The target is a DUF6924 domain-containing protein from Streptomyces.

Target sequence: MSMRLPDAPYGLVIRTNRTDNDAWETVVGLIHAGIAELAELYPGQEPHPLLTFVDDPGFYELSPDQARVLIDEDQDWEQHGTVFLADFETMTAPGRTLLAVTGHSGDDDAGARWYFRLRPAAVGQVHLALSTKMSFAEFVEDVGDDGVYRY

Starting minibinder sequence: SSEVVEEIADYLEELAEYFAIYMPYFLEDVEDVRNKGYPEEDLRELLESLQNFNPDDPKDLRKLLRKIKRILG

None of these binders has been made or tested, so every structure and binding effect below is a prediction.

Is making the binder replacements P24->K and E28->F together likely to hurt the interaction with the target? Yes, it is predicted to hurt. In the starting design, which is the baseline, binder P24 in helix 2 rests against target Y42, while binder E28 only grazes target K133. The variant cannot be placed reliably on the target. Losing the contact between proline and tyrosine rings may matter, as may trading an acid for an aromatic group near a lysine, but this step cannot separate the two.

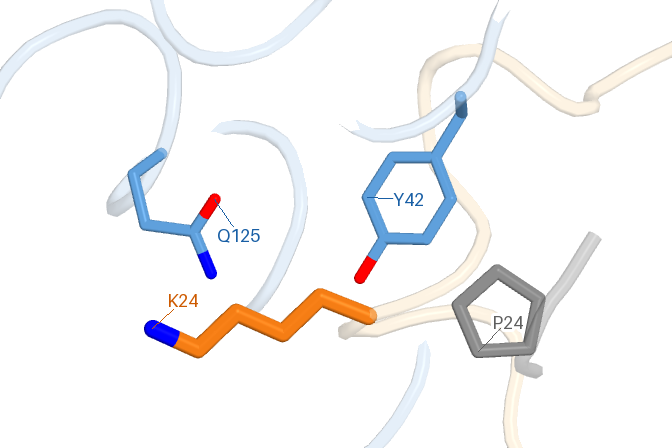
P24->K near target Y42 and Q125, with the variant laid onto the earlier pose; the old side chain is gray, the new one orange and target residues blue. Dashes in these pictures mark polar contacts in a single prediction; a bond that most other predictions lack is treated as absent in the text.

Does M23->F improve or worsen binding? It is predicted to worsen it. Binder M23, also in helix 2, lies against target Y42, and with phenylalanine the model finds no dependable binding arrangement. Both side chains are hydrophobic, so the difference may be shape: methionine can bend around a tyrosine in ways a rigid ring cannot.

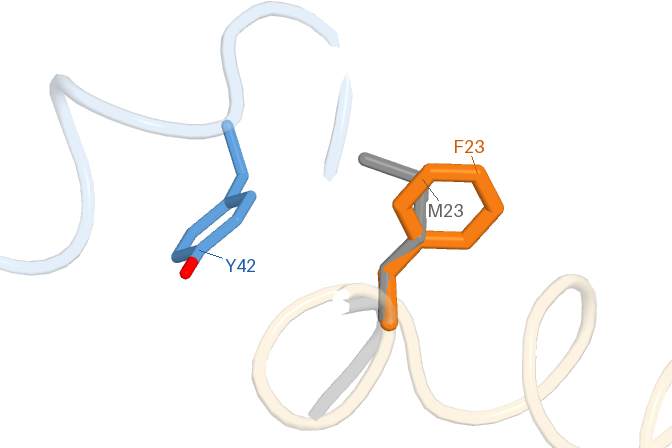
M23->F beside target Y42.

Is the interaction likely to be reinforced by L65->M? No, it is likely undermined. Binder L65, in helix 4, makes only marginal contact with target S131 and T132, yet the methionine variant has no well-defined docking. Such light contact does not explain the loss. Leucine may help hold the binder's own helices in place.

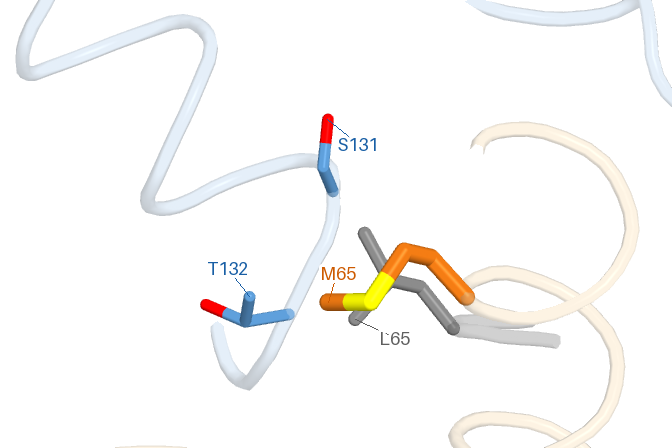
L65->M near target S131 and T132.

Would A20->P together with R62->Q be expected to hurt the interaction? No, the pair should actually help. Binder A20 in helix 2 only brushes target Y42 and H48, whereas proline settles against target Q45. In helix 4, binder R62 skims target A8, P9 and Y10, while the shorter, neutral glutamine hydrogen-bonds to the backbone of Y10 and contacts both Y10 and Q79. Binder K59 also gains close contact with target D7. Either replacement could be responsible, and both enter the new baseline.

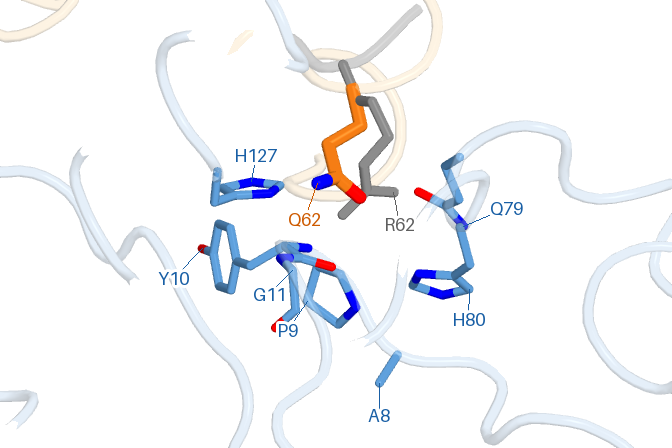
R62->Q among target A8, P9, Y10, Q79 and H127.

Is binding improved or worsened by Y25->W combined with Q62->R? It is predicted to be far worse. Binder Y25 in helix 2 lies across target L128, T132 and K133, and binder Q62 supplies the hydrogen bond to target Y10. The variant has no trustworthy placement. Since the starting design docks with arginine at 62, the bulky tryptophan is a plausible suspect, though it is not tried alone.

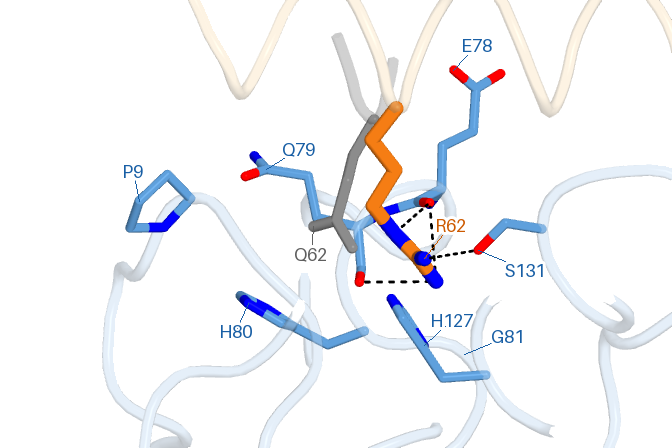
Q62->R near target P9, E78, Q79, H127 and S131.

Are P20->S and K59->Y likely to reinforce the interaction? No, they likely leave it about as it is. Serine at binder position 20 keeps the contact with target Q45. In helix 4, binder K59 touches target D7 and P9 and forms a salt bridge with D7. Tyrosine trades that bridge for hydrogen bonds to the side chain and backbone of D7, and also reaches target A8. Elsewhere, binder Y25 meets target A129, binder L61 meets target H48, and binder Q62 bonds to the backbone of target P9. The added contacts bring no clear computed gain, and the baseline stands.

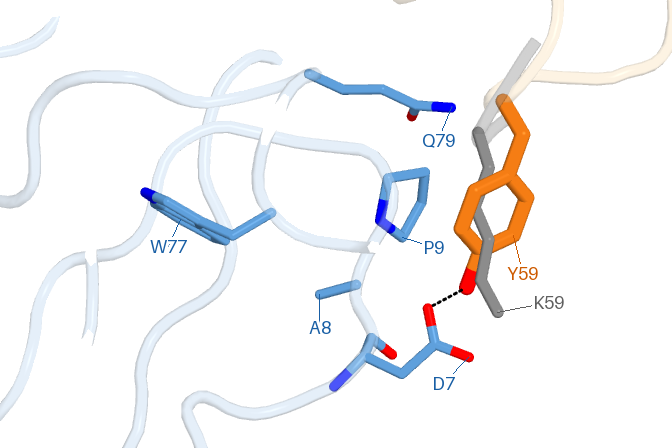
K59->Y beside target D7, A8 and P9.

Could you tell me whether R66->H is likely to hurt the interaction? No, the predicted interaction stays about the same. Binder R66 in helix 4 runs along target E78 and hydrogen-bonds to its backbone. The shorter histidine gives this up and only grazes target W77. Arginine suits an acidic neighbor, but this contact appears dispensable. With nothing gained, the baseline keeps R66.

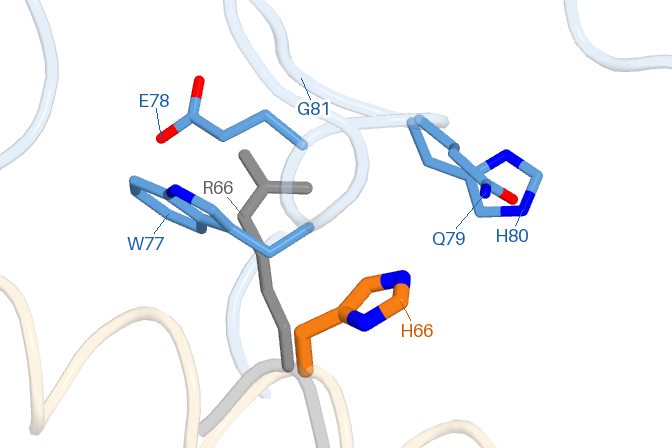
R66->H near target W77, E78 and Q79.

Do F19->L and I21->V improve or worsen binding? The prediction is that they worsen it. Binder position 19, in the loop before helix 2, touches target H48 with either side chain. Binder I21 meets target L38 and L50, while the smaller valine meets L38 and H48 and no longer reaches L50. Binder Q62 also loses contact with target Q79. Both replacements remove hydrophobic bulk, so the pair may leave this patch underfilled.

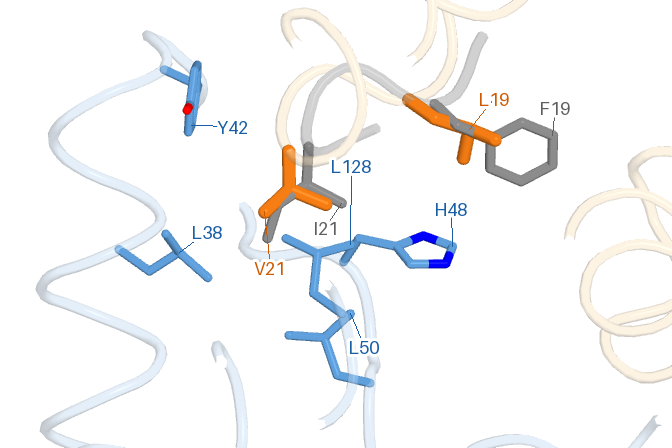
I21->V and F19->L near target L38, Y42, H48 and L50.

Is the interaction likely to be reinforced by Y25->S? Yes, it is likely reinforced, and S25 joins the baseline. Where binder Y25 spans target L128, T132 and K133, serine touches only T132. Binder Q62 also loses its hydrogen bond to the backbone of target Y10. The contacts alone do not explain the gain. One possibility is that a large ring here crowds the target helix, which would also fit the poor showing of the tryptophan variant.

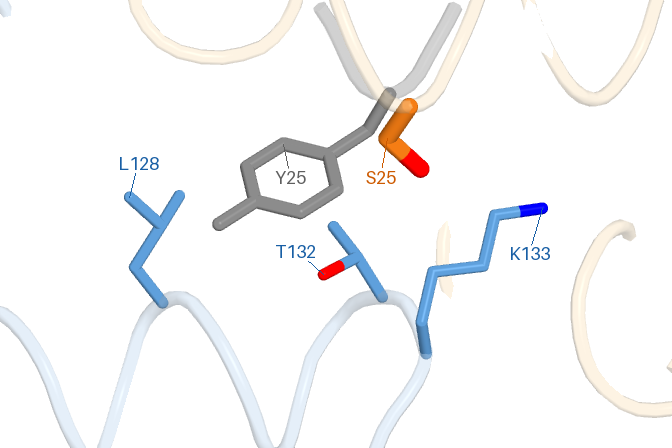
Y25->S beside target L128, T132 and K133.

Is F19->Y together with I21->F likely to hurt the interaction? No, the pair is expected to help. Tyrosine at binder position 19 keeps the contact with target H48. Binder I21 touches target L38 and Y42 in this baseline, and phenylalanine keeps both while reaching I35, A39, P47, L50 and L128. The ring seems to fill a largely hydrophobic pocket that isoleucine only partly occupies. That is the more visible change, although the two replacements are not tested separately. Both are carried forward.

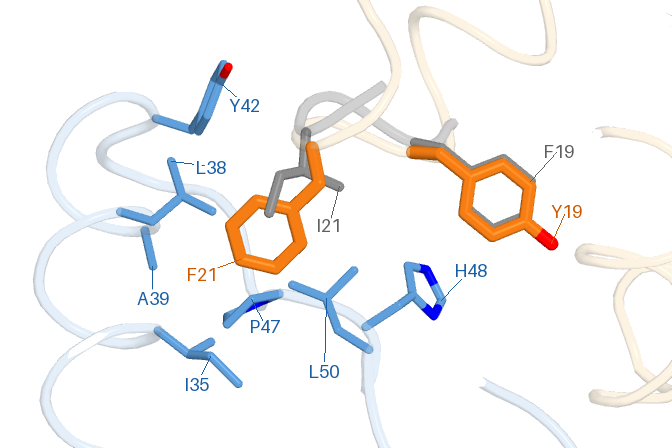
I21->F and F19->Y with target I35, L38, A39, Y42, P47, H48 and L50.

Can you tell me whether K36->E improves or worsens binding? Neither, as it looks neutral in the prediction. Binder position 36 lies in a loop and has no lasting contact with the target as lysine or glutamate, which probably explains why reversing its charge matters little. A salt bridge appears between binder K63 and target D76 without a clear benefit, and the baseline is unchanged.

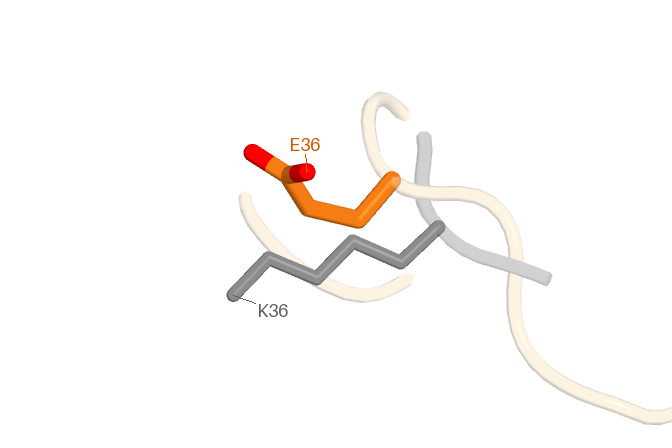
K36->E, with no target residue close enough to be drawn.

Would P20->A be expected to reinforce the interaction? No, it is likely left much as it is. Binder P20 now touches target Y42 and Q45, and alanine retains only Q45. Proline stays in the baseline but does not appear essential. This hints that Q62 contributes more to their earlier joint gain, although the surrounding sequence has since changed.

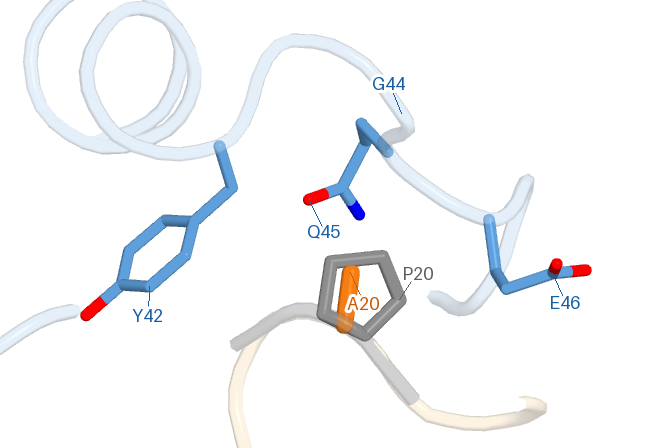
P20->A near target Y42, Q45 and E46.

Is P58->F likely to hurt the interaction? Yes, the predicted damage is large. Binder P58 in helix 4 nestles against target P9 and Y10, and the phenylalanine variant yields no reliable complex. A compact proline fits well against other rings and also restrains the backbone. Phenylalanine may be too large for the space, or may let this part of the binder lose its shape.

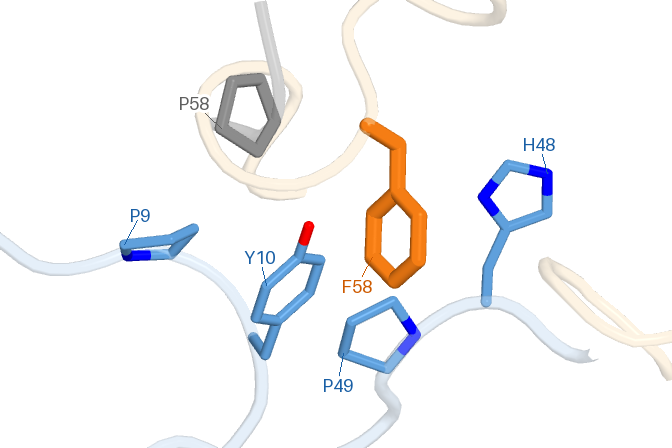
P58->F near target P9, Y10, H48 and P49, with the variant laid onto the earlier pose.

Does Y22->W improve or worsen binding? It is predicted to worsen it greatly. Binder Y22 in helix 2 sits against target L50, L128 and T132. Tryptophan keeps the leucines but loses T132, and it hydrogen-bonds to target S131, while binder Q62 loses its own bond to that serine. New salt bridges, from binder D32 to target K133 and binder K63 to target D76, do not compensate, nor does binder L65 settling against target S131. The larger ring probably disturbs a site that tyrosine already fits.

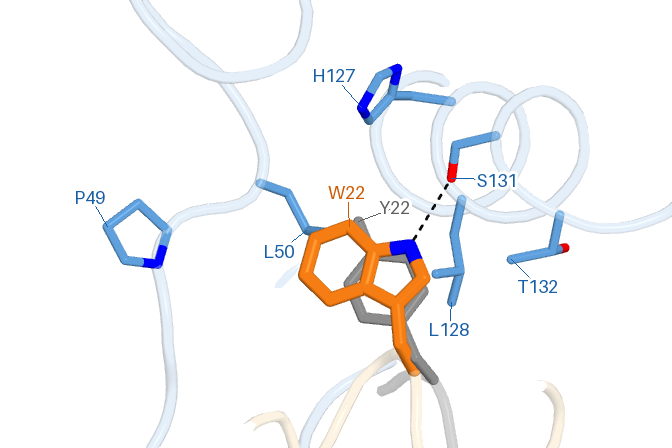
Y22->W among target L50, H127, L128, S131 and T132.

Is the interaction likely to be reinforced by Y18->M with F21->W? No, it is likely undermined. Binder position 18, in helix 1, makes no persistent target contact in either form. At binder position 21, tryptophan keeps target I35, L38, A39, P47 and L50 but loses Y42 and L128. It extends toward the target loop at Q45, E46 and H48, hydrogen-bonding to the backbone of E46. Binder Y22 meanwhile loses target L50. Tryptophan may overfill the pocket, though an effect of M18 on the binder's fold cannot be excluded.

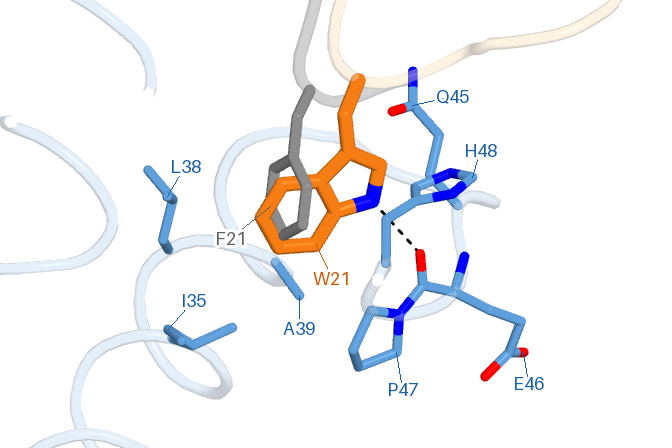
F21->W among target I35, L38, A39, Q45, E46, P47 and H48.

Would L65->K be expected to hurt the interaction? Yes, the model suggests it hurts a great deal. Like leucine, lysine at binder position 65 only skims target S131 and T132. Binder Y22 gains contact with target S131, and binder R66 with target W77, so the contacts do not account for the drop. Since methionine also fares poorly, leucine's branched, nonpolar shape may be needed to support the binder's fold at the edge of the interface.

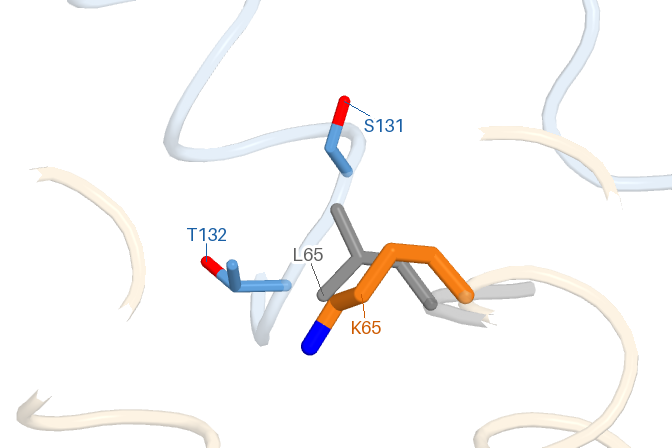
L65->K near target S131 and T132.

Does V4->A improve or worsen binding? It is predicted to improve it, and A4 enters the baseline. Neither valine nor alanine at this position in binder helix 1 holds a contact with the target, and binder F21 loses its contact with target L128. The interface offers no explanation. Alanine favors helices more than valine does, so the benefit may come through the binder's own structure.

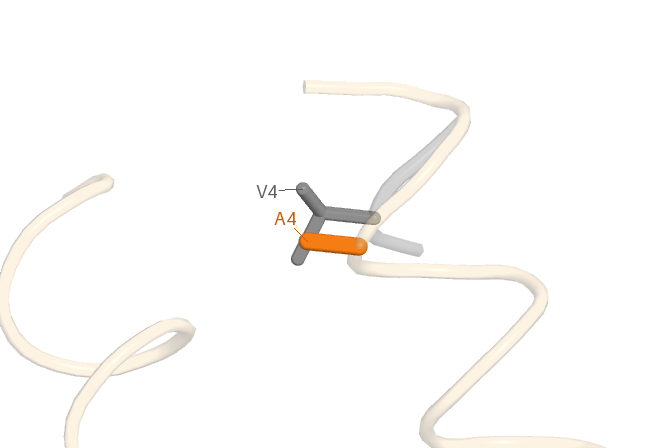
V4->A, with no target residue close enough to be drawn.

The best design overall carries V4->A, F19->Y, A20->P, I21->F, Y25->S and R62->Q. It is predicted to bind far better than the starting design, with a confidently modelled interface.

Final sequence: SSEAVEEIADYLEELAEYYPFYMPSFLEDVEDVRNKGYPEEDLRELLESLQNFNPDDPKDLQKLLRKIKRILG

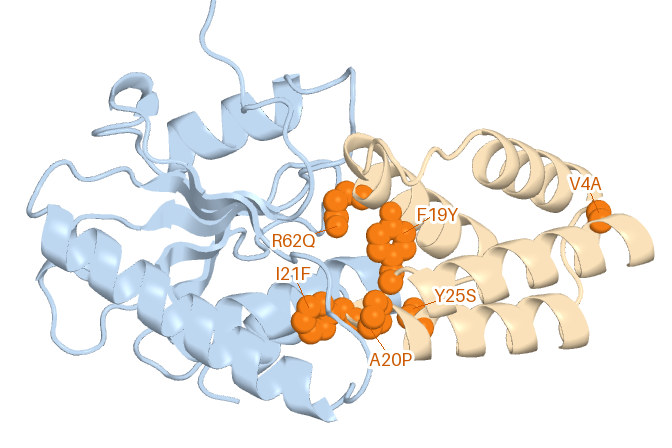
The final complex, with the target in pale blue, the binder in pale orange and side chains that differ from the start as orange spheres.

For this target, the predictions favor an interface centered on hydrophobic side chains of the right size in binder helix 2. Binder F21 fills the pocket around target I35, L38, A39, Y42, P47 and L50, and its backbone hydrogen-bonds to target H48. Binder Y22 covers target H48, L50, L128 and T132, with the aromatic Y19 also against H48. The flexible M23 and compact P24 of the binder flank target Y42. A small side chain is preferred at binder position 25, beside target T132, while position 20 tolerates proline, alanine or serine.

In helix 4, the predictions favor proline at binder position 58, against target P9 and Y10, and leucine at 65. They also lean toward glutamine at 62, which in the final design hydrogen-bonds to target H127 and S131. Binder D29 pairs with target K133, and binder K69 bonds to the backbone of target L130 and M134, though neither is varied. The salt bridges from binder K59 to target D7 and binder R66 to target E78 are at positions that appear more forgiving.

The predictions argue against tryptophan at binder position 22, phenylalanine at 23 or 58, and methionine or lysine at 65. Less certainly, because they come with other replacements, they discourage valine or tryptophan at 21, tryptophan at 25, leucine at 19, and lysine at 24 with phenylalanine at 28. Throughout, a close fit seems to serve predicted binding better than extra bulk or additional contacts.